# A nanobody interface with a DUF503 protein

The starting design is a 120-residue nanobody (VHH) that sits across helix and strand residues of its target, a DUF503 domain-containing protein from Armatimonadota. Nothing here is measured; all structures and outcomes are computed predictions.

Target sequence: MHIGTLTIVLYLHDTESLKDKRQIIKSLIETTRNKFNISIAEIDDLDKWRKATLGVACVANEVAHVNRVLDKVLDVIESNPAVDVGEVALEML

Starting binder: EVQLVESGGGVVQPGRSLRLSCAASGFTISDYLMHWVRQAPGKGLEWIGWISLSGKTNYNPSLKSLVTISRDDSTNTLYLQMNSLRAEDTAIYYCARSVIVSSRSGSSYWGKGTLVTVSS

Predicted complex (target, then binder):
């Protein structure tokens, strides 16, 4: 059993309120969760309207599969025009 | 055992270019998201950028025009190309696996760094 995690710092430059940020992040999380068999949530910067930190977890029987899934998750998130991806960490547990 | 060894640092004149290398052993570099980070004298750590498993890159916006990250899978080596170097680019440069600079992950693997000094 292999568990991988992806931590993604996101910047939102055009948000005008915490409500605006939460709508964008909720939509991003729902879209991403629908495409992949993963767990995903906002895990830090919850009270900041121009920053969010997402956490992603993936479990599989091969390290290469976990890493490939998490890399594709990163691609999907990076393609969303509402956010800019900053720092990222990919870790195998 | 995972090891990262940086090289290519030294003293360079302003306006010149320099390429740093990071030799990885104990893992396949293309299976992980890899990072370059630097620390200027008396400053905190500053992320430079990362390269994904598929070779996609992303950079700190303040450095984007000056740096390029690449990877050679046949030699298991990560590279940082730096152009138009300025005195403010003087720093110890580290390669790393699985790092978020602001959170200090315990699962991160770091090299011991290579010093770049930009001086006329």

Numbering is sequential along each chain and follows no antibody scheme. On the target's helical side, binder D31 in CDR1 hydrogen-bonds through its backbone to target N67. In CDR2, L53 rests against target N67 and D71, and K56 forms a salt bridge with target D75.

Along the strands, binder L33, W47, W50 and I100 supply packing. Binder H35, W50, N58 and S98 hydrogen-bond to the target backbone at V88, G86, V85 and L90, respectively, while the backbone of binder V101 bonds to target E87. Each candidate is compared with the baseline, the best design up to that point.

## CDR3 and the target's strands

The first candidate combines I100R and R104P in CDR3. I100 lies against target T7, V9, E87, V88 and A89, whereas R104 has no steady contact. The predicted interaction with the target suffers. The variant cannot be placed confidently; a charged side chain may suit this partly nonpolar patch poorly, but the proline could also contribute.

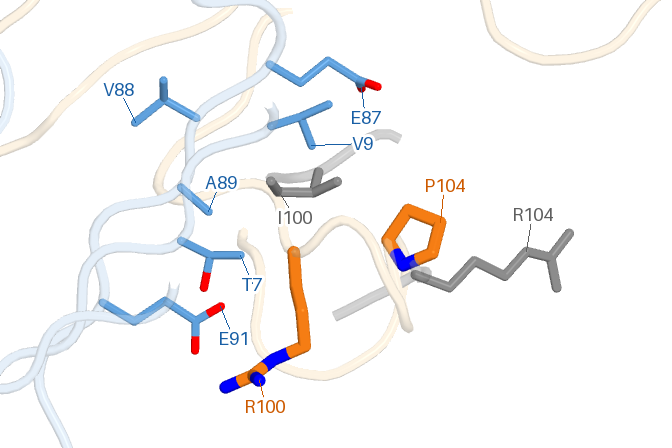
I100R and R104P, laid onto the baseline pose near target T7, V9, E87, V88, A89 and E91, with old side chains gray, new ones orange and target residues blue. Throughout, dashed lines are the polar contacts of just the one model drawn; the text counts only contacts that most of the models share.

S105N changes a CDR3 serine that only grazes target E91. In the prediction, this is a neutral change, and it is not kept. The asparagine brushes target T7 instead, which suggests that neither side chain contributes much.

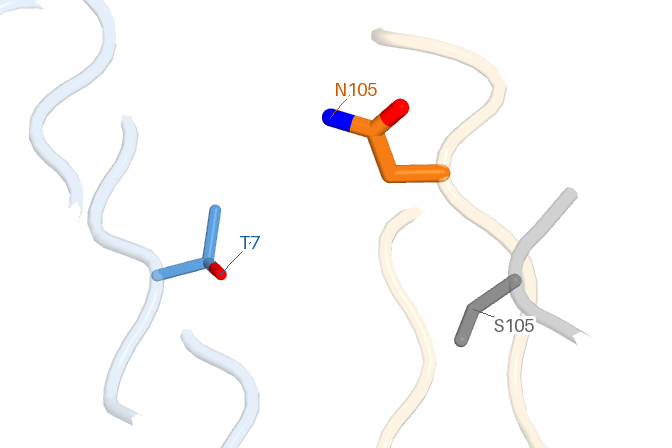
S105N near target T7, with the old binder laid onto the new pose.

I100Q replaces only the isoleucine covering target T7, V9 and E87 to A89. Predicted affinity slips, and the starting design remains the baseline. No reliable pose emerges, probably because a flexible, polar glutamine is a poor substitute for branched hydrocarbon on this surface.

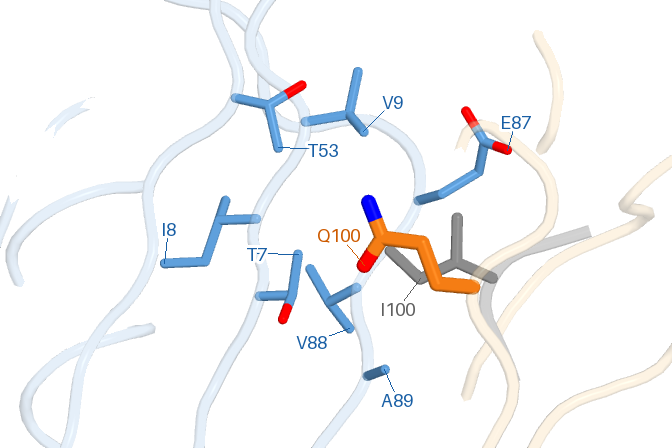
I100Q with target T7, I8, V9, T53, E87, V88 and A89.

## CDR2 and the acidic helix face

K56R alters the CDR2 lysine paired with target D75, and V99I enlarges a CDR3 residue in faint contact with target V88 and A89. Together they greatly strengthen predicted binding, and this candidate becomes the baseline. R56 forms salt bridges with target D71, D75 and E78, packs against D75 and E78, and hydrogen-bonds to the D71 backbone. Binder N58 gains a bond to the target G86 backbone, while I99 stays peripheral. Arginine's broad guanidinium group can span neighboring carboxylates, a plausible source of the gain, although neither mutation is tested alone.

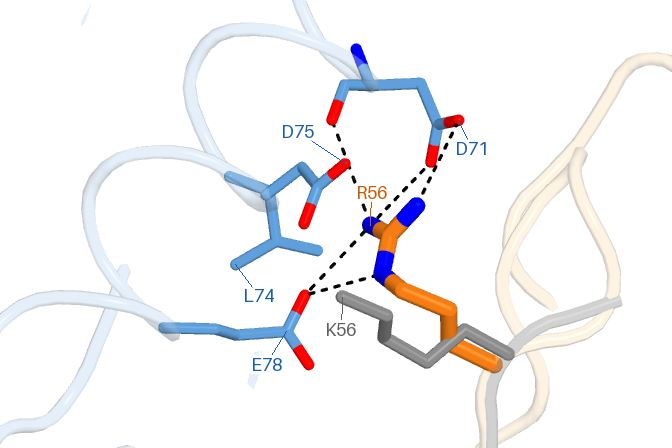
K56R beside target D71, L74, D75 and E78.

S52T adds a methyl group to a CDR2 serine that scarcely reaches target D71. The modelled interaction suffers, so the serine stays. T52 only skims target D71 and L74, and binder N58, I100 and S102 lose contacts with target G86, V9 and E87, respectively. The extra bulk may shift how the binder sits.

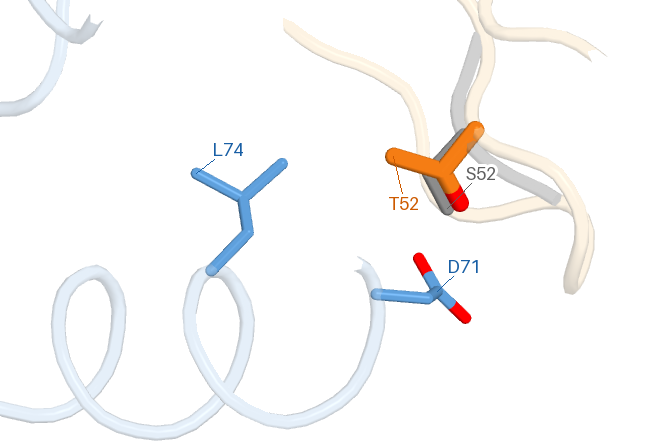
S52T beside target D71 and L74.

S52K changes the same serine near target D71, while S102E replaces a CDR3 serine hydrogen-bonded to target E87. The computed result is a large setback. K52 forms salt bridges with target D71, D75 and E78, but binder R56 and S54 lose their bonds to D71. E102 pairs with target K51 yet lies near the like charge of E87. Competition between K52 and R56, repulsion at E102, or both may outweigh the new salt bridges.

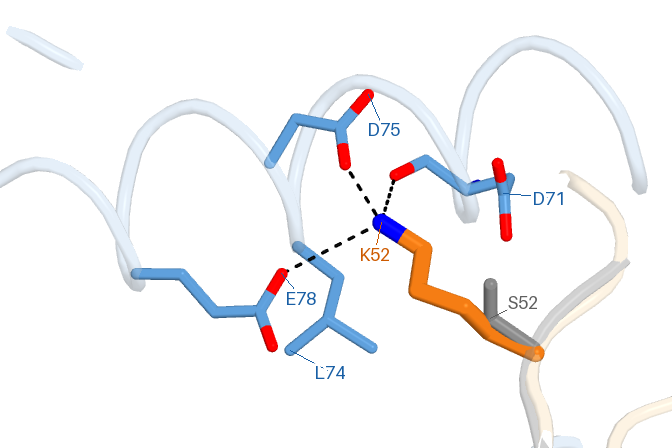
S52K with target D71, L74, D75 and E78.

L53S shortens the leucine against target N67 and D71, and I100Y puts an aromatic ring in place of the isoleucine on the strands. Predicted affinity falls steeply. With no dependable pose, lost packing at position 53 and crowding at position 100 both remain possible causes.

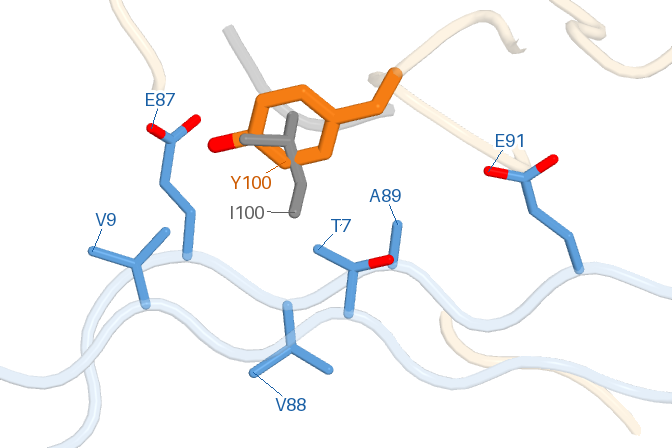
I100Y laid onto the baseline pose, with target T7, V9, E87, V88, A89 and E91.

R56Y exchanges the arginine that bridges target D71, D75 and E78. This single mutation greatly weakens predicted binding and leaves the binder's placement uncertain. Tyrosine offers bulk and a hydroxyl but no positive charge, so the loss of ion pairing is a likely reason.

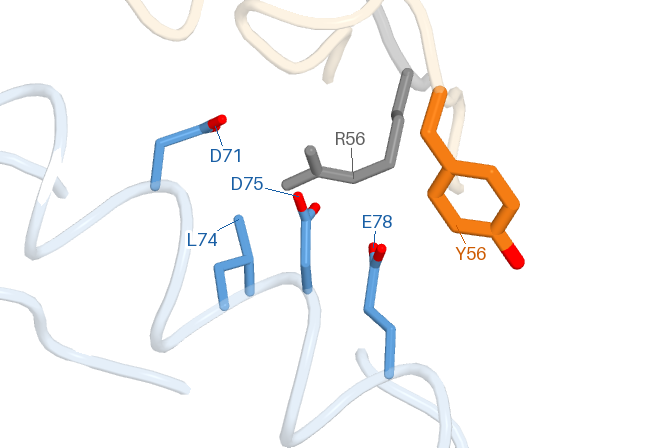
R56Y with target D71, L74, D75 and E78.

R56K restores lysine opposite that acidic cluster, and I100A trims the side chain lying on the strands to a methyl group. The predicted interaction suffers severely, and the baseline keeps R56 and I100. K56 pairs only with target E78, A100 makes no lasting contact, and hydrogen bonds rearrange elsewhere. Reduced contact at both sites probably contributes.

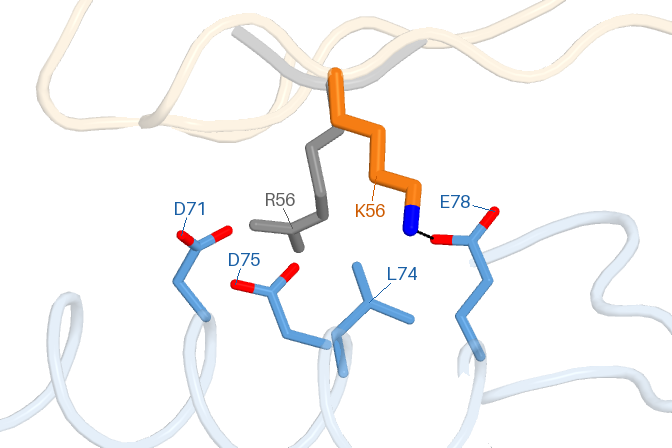
R56K with target D71, L74, D75 and E78.

## Contacts around target E87 and V88

S102G removes the side chain of a serine that bonds to target E87 through both hydroxyl and backbone. The change is computed to be neutral and is not adopted. G102 has no steady contact, suggesting that these bonds add little, perhaps because water satisfies the same groups equally well.

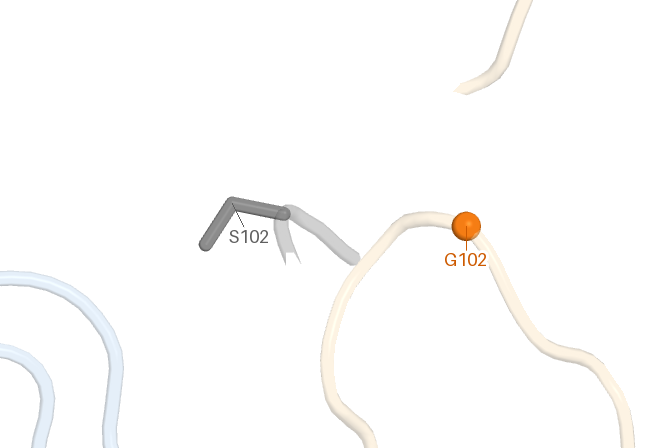
S102G, with the old binder laid onto the new pose and no target residue close enough to draw.

L53I reshapes the leucine against target N67 and D71, while I100V shortens the isoleucine spanning target T7, V9 and E87 to A89. Expected affinity slips. I53 keeps its packing and adds a backbone bond to target D71, but V100 no longer packs against V9 or E87, and binder S102 releases E87. Valine may be too short, though an effect of I53 cannot be excluded.

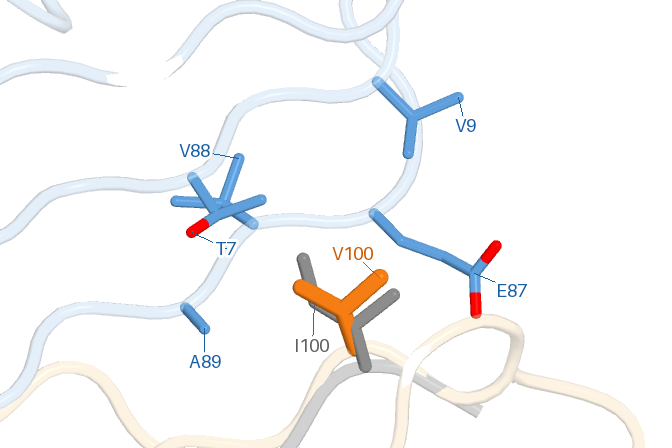
I100V with target T7, V9, E87, V88 and A89.

W50L replaces the CDR2 tryptophan that contacts target L74 and V88 and hydrogen-bonds to the G86 backbone. It sharply weakens modelled binding, and no trustworthy pose is found. Leucine lacks both the broad indole ring and its NH donor, so it probably cannot link helix and strand in the same way.

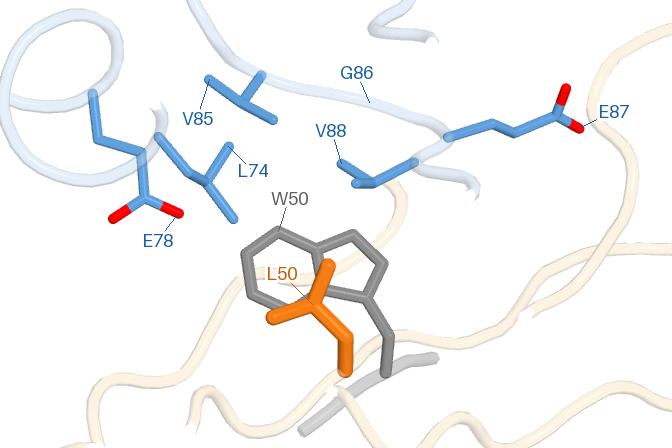
W50L with target L74, E78 and V85 to V88.

R56I removes the charge facing target D71, D75 and E78, and I100L moves the branch point of the side chain on the strands. The computed interaction suffers heavily, leaving the baseline unchanged. I56 merely rests on target D75, and L100 keeps the old packing except at V9. Binder N58 and S102 also lose bonds to target G86 and E87. The missing salt bridges are a likely cause, consistent with R56Y, but L100 may share responsibility.

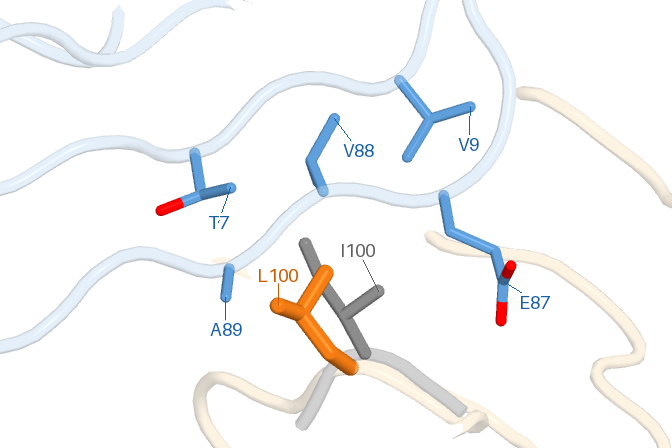
I100L with target T7, V9, E87, V88 and A89.

## CDR2 and the flanks of CDR3

L53H changes the leucine on target N67 and D71, and S107T changes a CDR3 serine whose backbone bonds to target E91. The prediction is a major setback. The variant has no well-defined pose, so contacts cannot show whether the polar ring or the added branch is responsible.

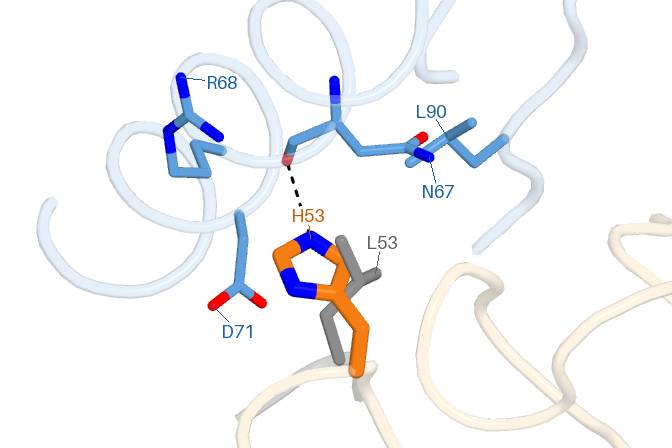
L53H with target N67, R68, D71 and L90.

S52D introduces an acid where serine grazes target D71, and R56H replaces the arginine paired with target D71, D75 and E78. Predicted affinity drops sharply. No confident placement results, plausibly because a mostly neutral histidine gives up the salt bridges while aspartate repels the acidic helix.

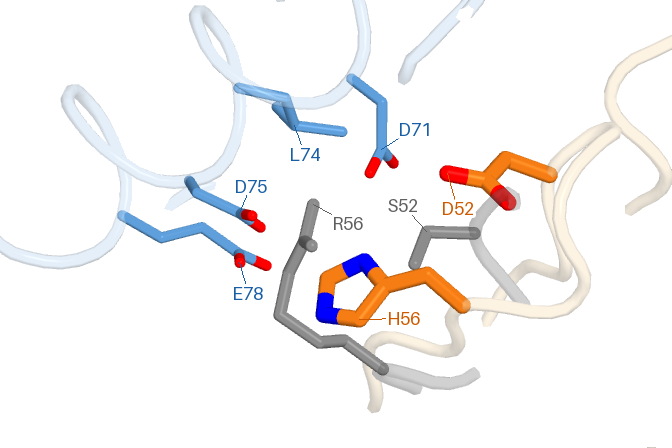
R56H and S52D with target D71, L74, D75 and E78.

S98G removes a CDR3 side chain that bonds to the target L90 backbone and lies against E91, while G106S adds one where glycine skims target E91. The pair strengthens predicted binding and is carried into the baseline. G98 now bonds backbone to backbone with target L90. S106 has no steady contact, but its neighbor S105 gains a bond to target E91. Binder S54, I100 and S102 give up contacts with target D71, V9 and E87, respectively. Glycine may let the main chain settle against the strand, though S106 could also reshape the loop.

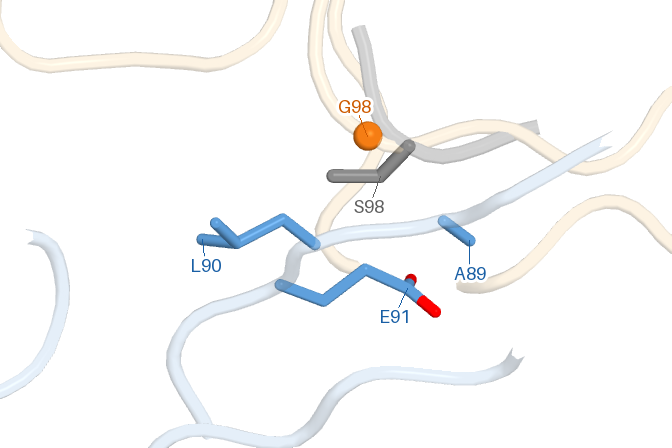
S98G beside target A89, L90 and E91.

S52F and R56L put hydrophobic side chains in place of the serine near target D71 and the arginine spanning the acidic cluster. The modelled interaction suffers greatly, and neither is kept. The pose is unresolved, but covering carboxylates without a countercharge is probably costly, and phenylalanine may also crowd the site.

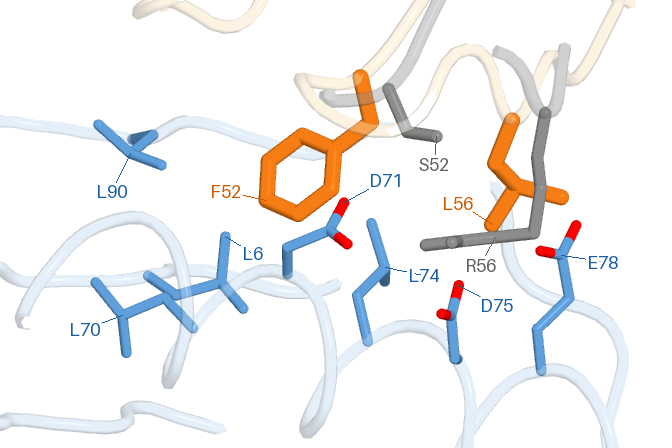
R56L and S52F with target L6, L70, D71, L74, D75, E78 and L90.

R56N shortens and neutralizes the residue bridging target D71, D75 and E78, and I100V trims the one now touching target T7 and E87 to A89. The computed outcome is a large setback, without a reliable pose. Asparagine lacks arginine's reach and charge, and valine may compound that loss with thinner packing.

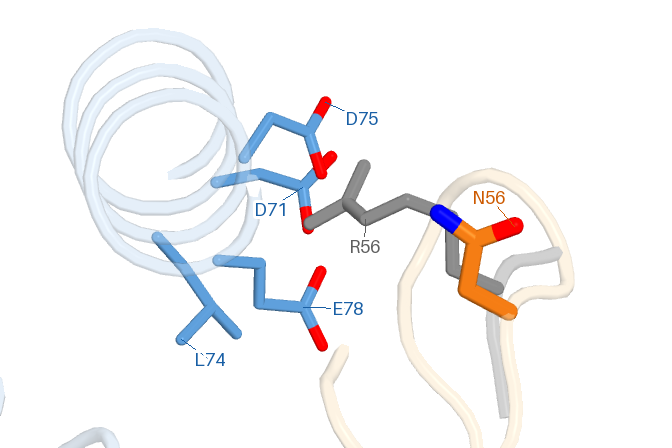
R56N with target D71, L74, D75 and E78.

I99T places a smaller, polar side chain at a CDR3 position in marginal contact with target V88 and A89. Predicted affinity climbs, and the candidate becomes the baseline. T99 touches the same residues just as lightly, so the contacts do not explain the gain.

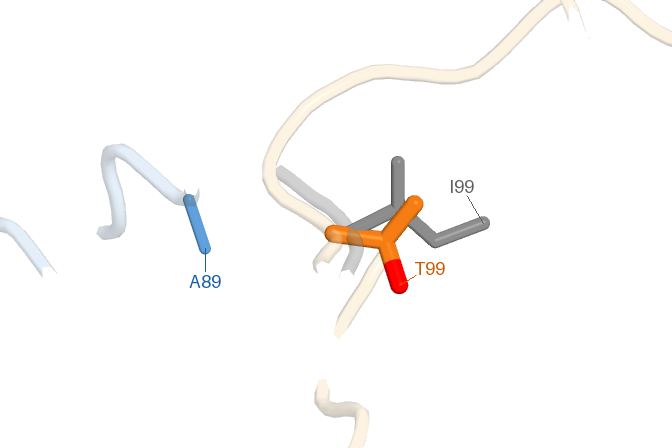
I99T beside target A89.

## The interface as a whole

The best design carries K56R, S98G, V99T (by way of isoleucine) and G106S. It is predicted to bind far better than the starting design, and its interface is modelled with confidence.

Final binder: EVQLVESGGGVVQPGRSLRLSCAASGFTISDYLMHWVRQAPGKGLEWIGWISLSGRTNYNPSLKSLVTISRDDSTNTLYLQMNSLRAEDTAIYYCARGTIVSSRSSSSYWGKGTLVTVSS

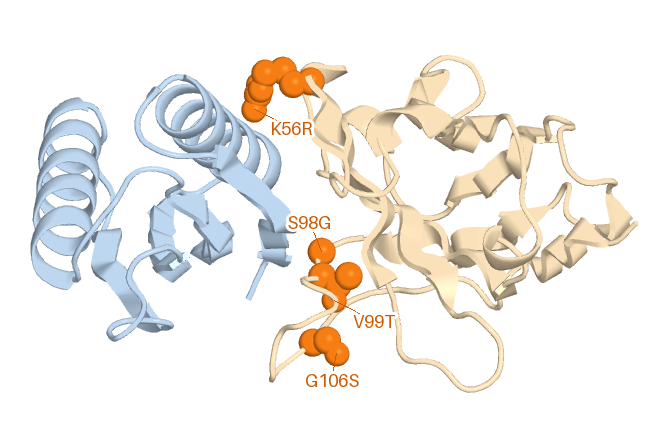
The final complex, with the target pale blue, the binder pale orange and side chains that differ from the start as orange spheres.

The predictions favor a binder that matches the target's acidic helix with positive charge and its strands with packing and backbone hydrogen bonds. Binder position 56 does best with arginine, which reaches target D71, D75 and E78. Position 50 favors tryptophan, against target L74 and V88, and position 100 favors isoleucine, over target T7 and E87 to A89. Leucine is the safest choice at 53, although its replacements all come with other mutations. In CDR3, the predictions also prefer G98 together with S106, and threonine over isoleucine at 99, while S102G and S105N make little difference.

They disfavor uncharged residues at 56, anything tried that is larger than serine at 52, leucine at 50, and polar or charged residues at 100. Extra salt bridges are no guarantee of a predicted gain, particularly where they displace existing ones.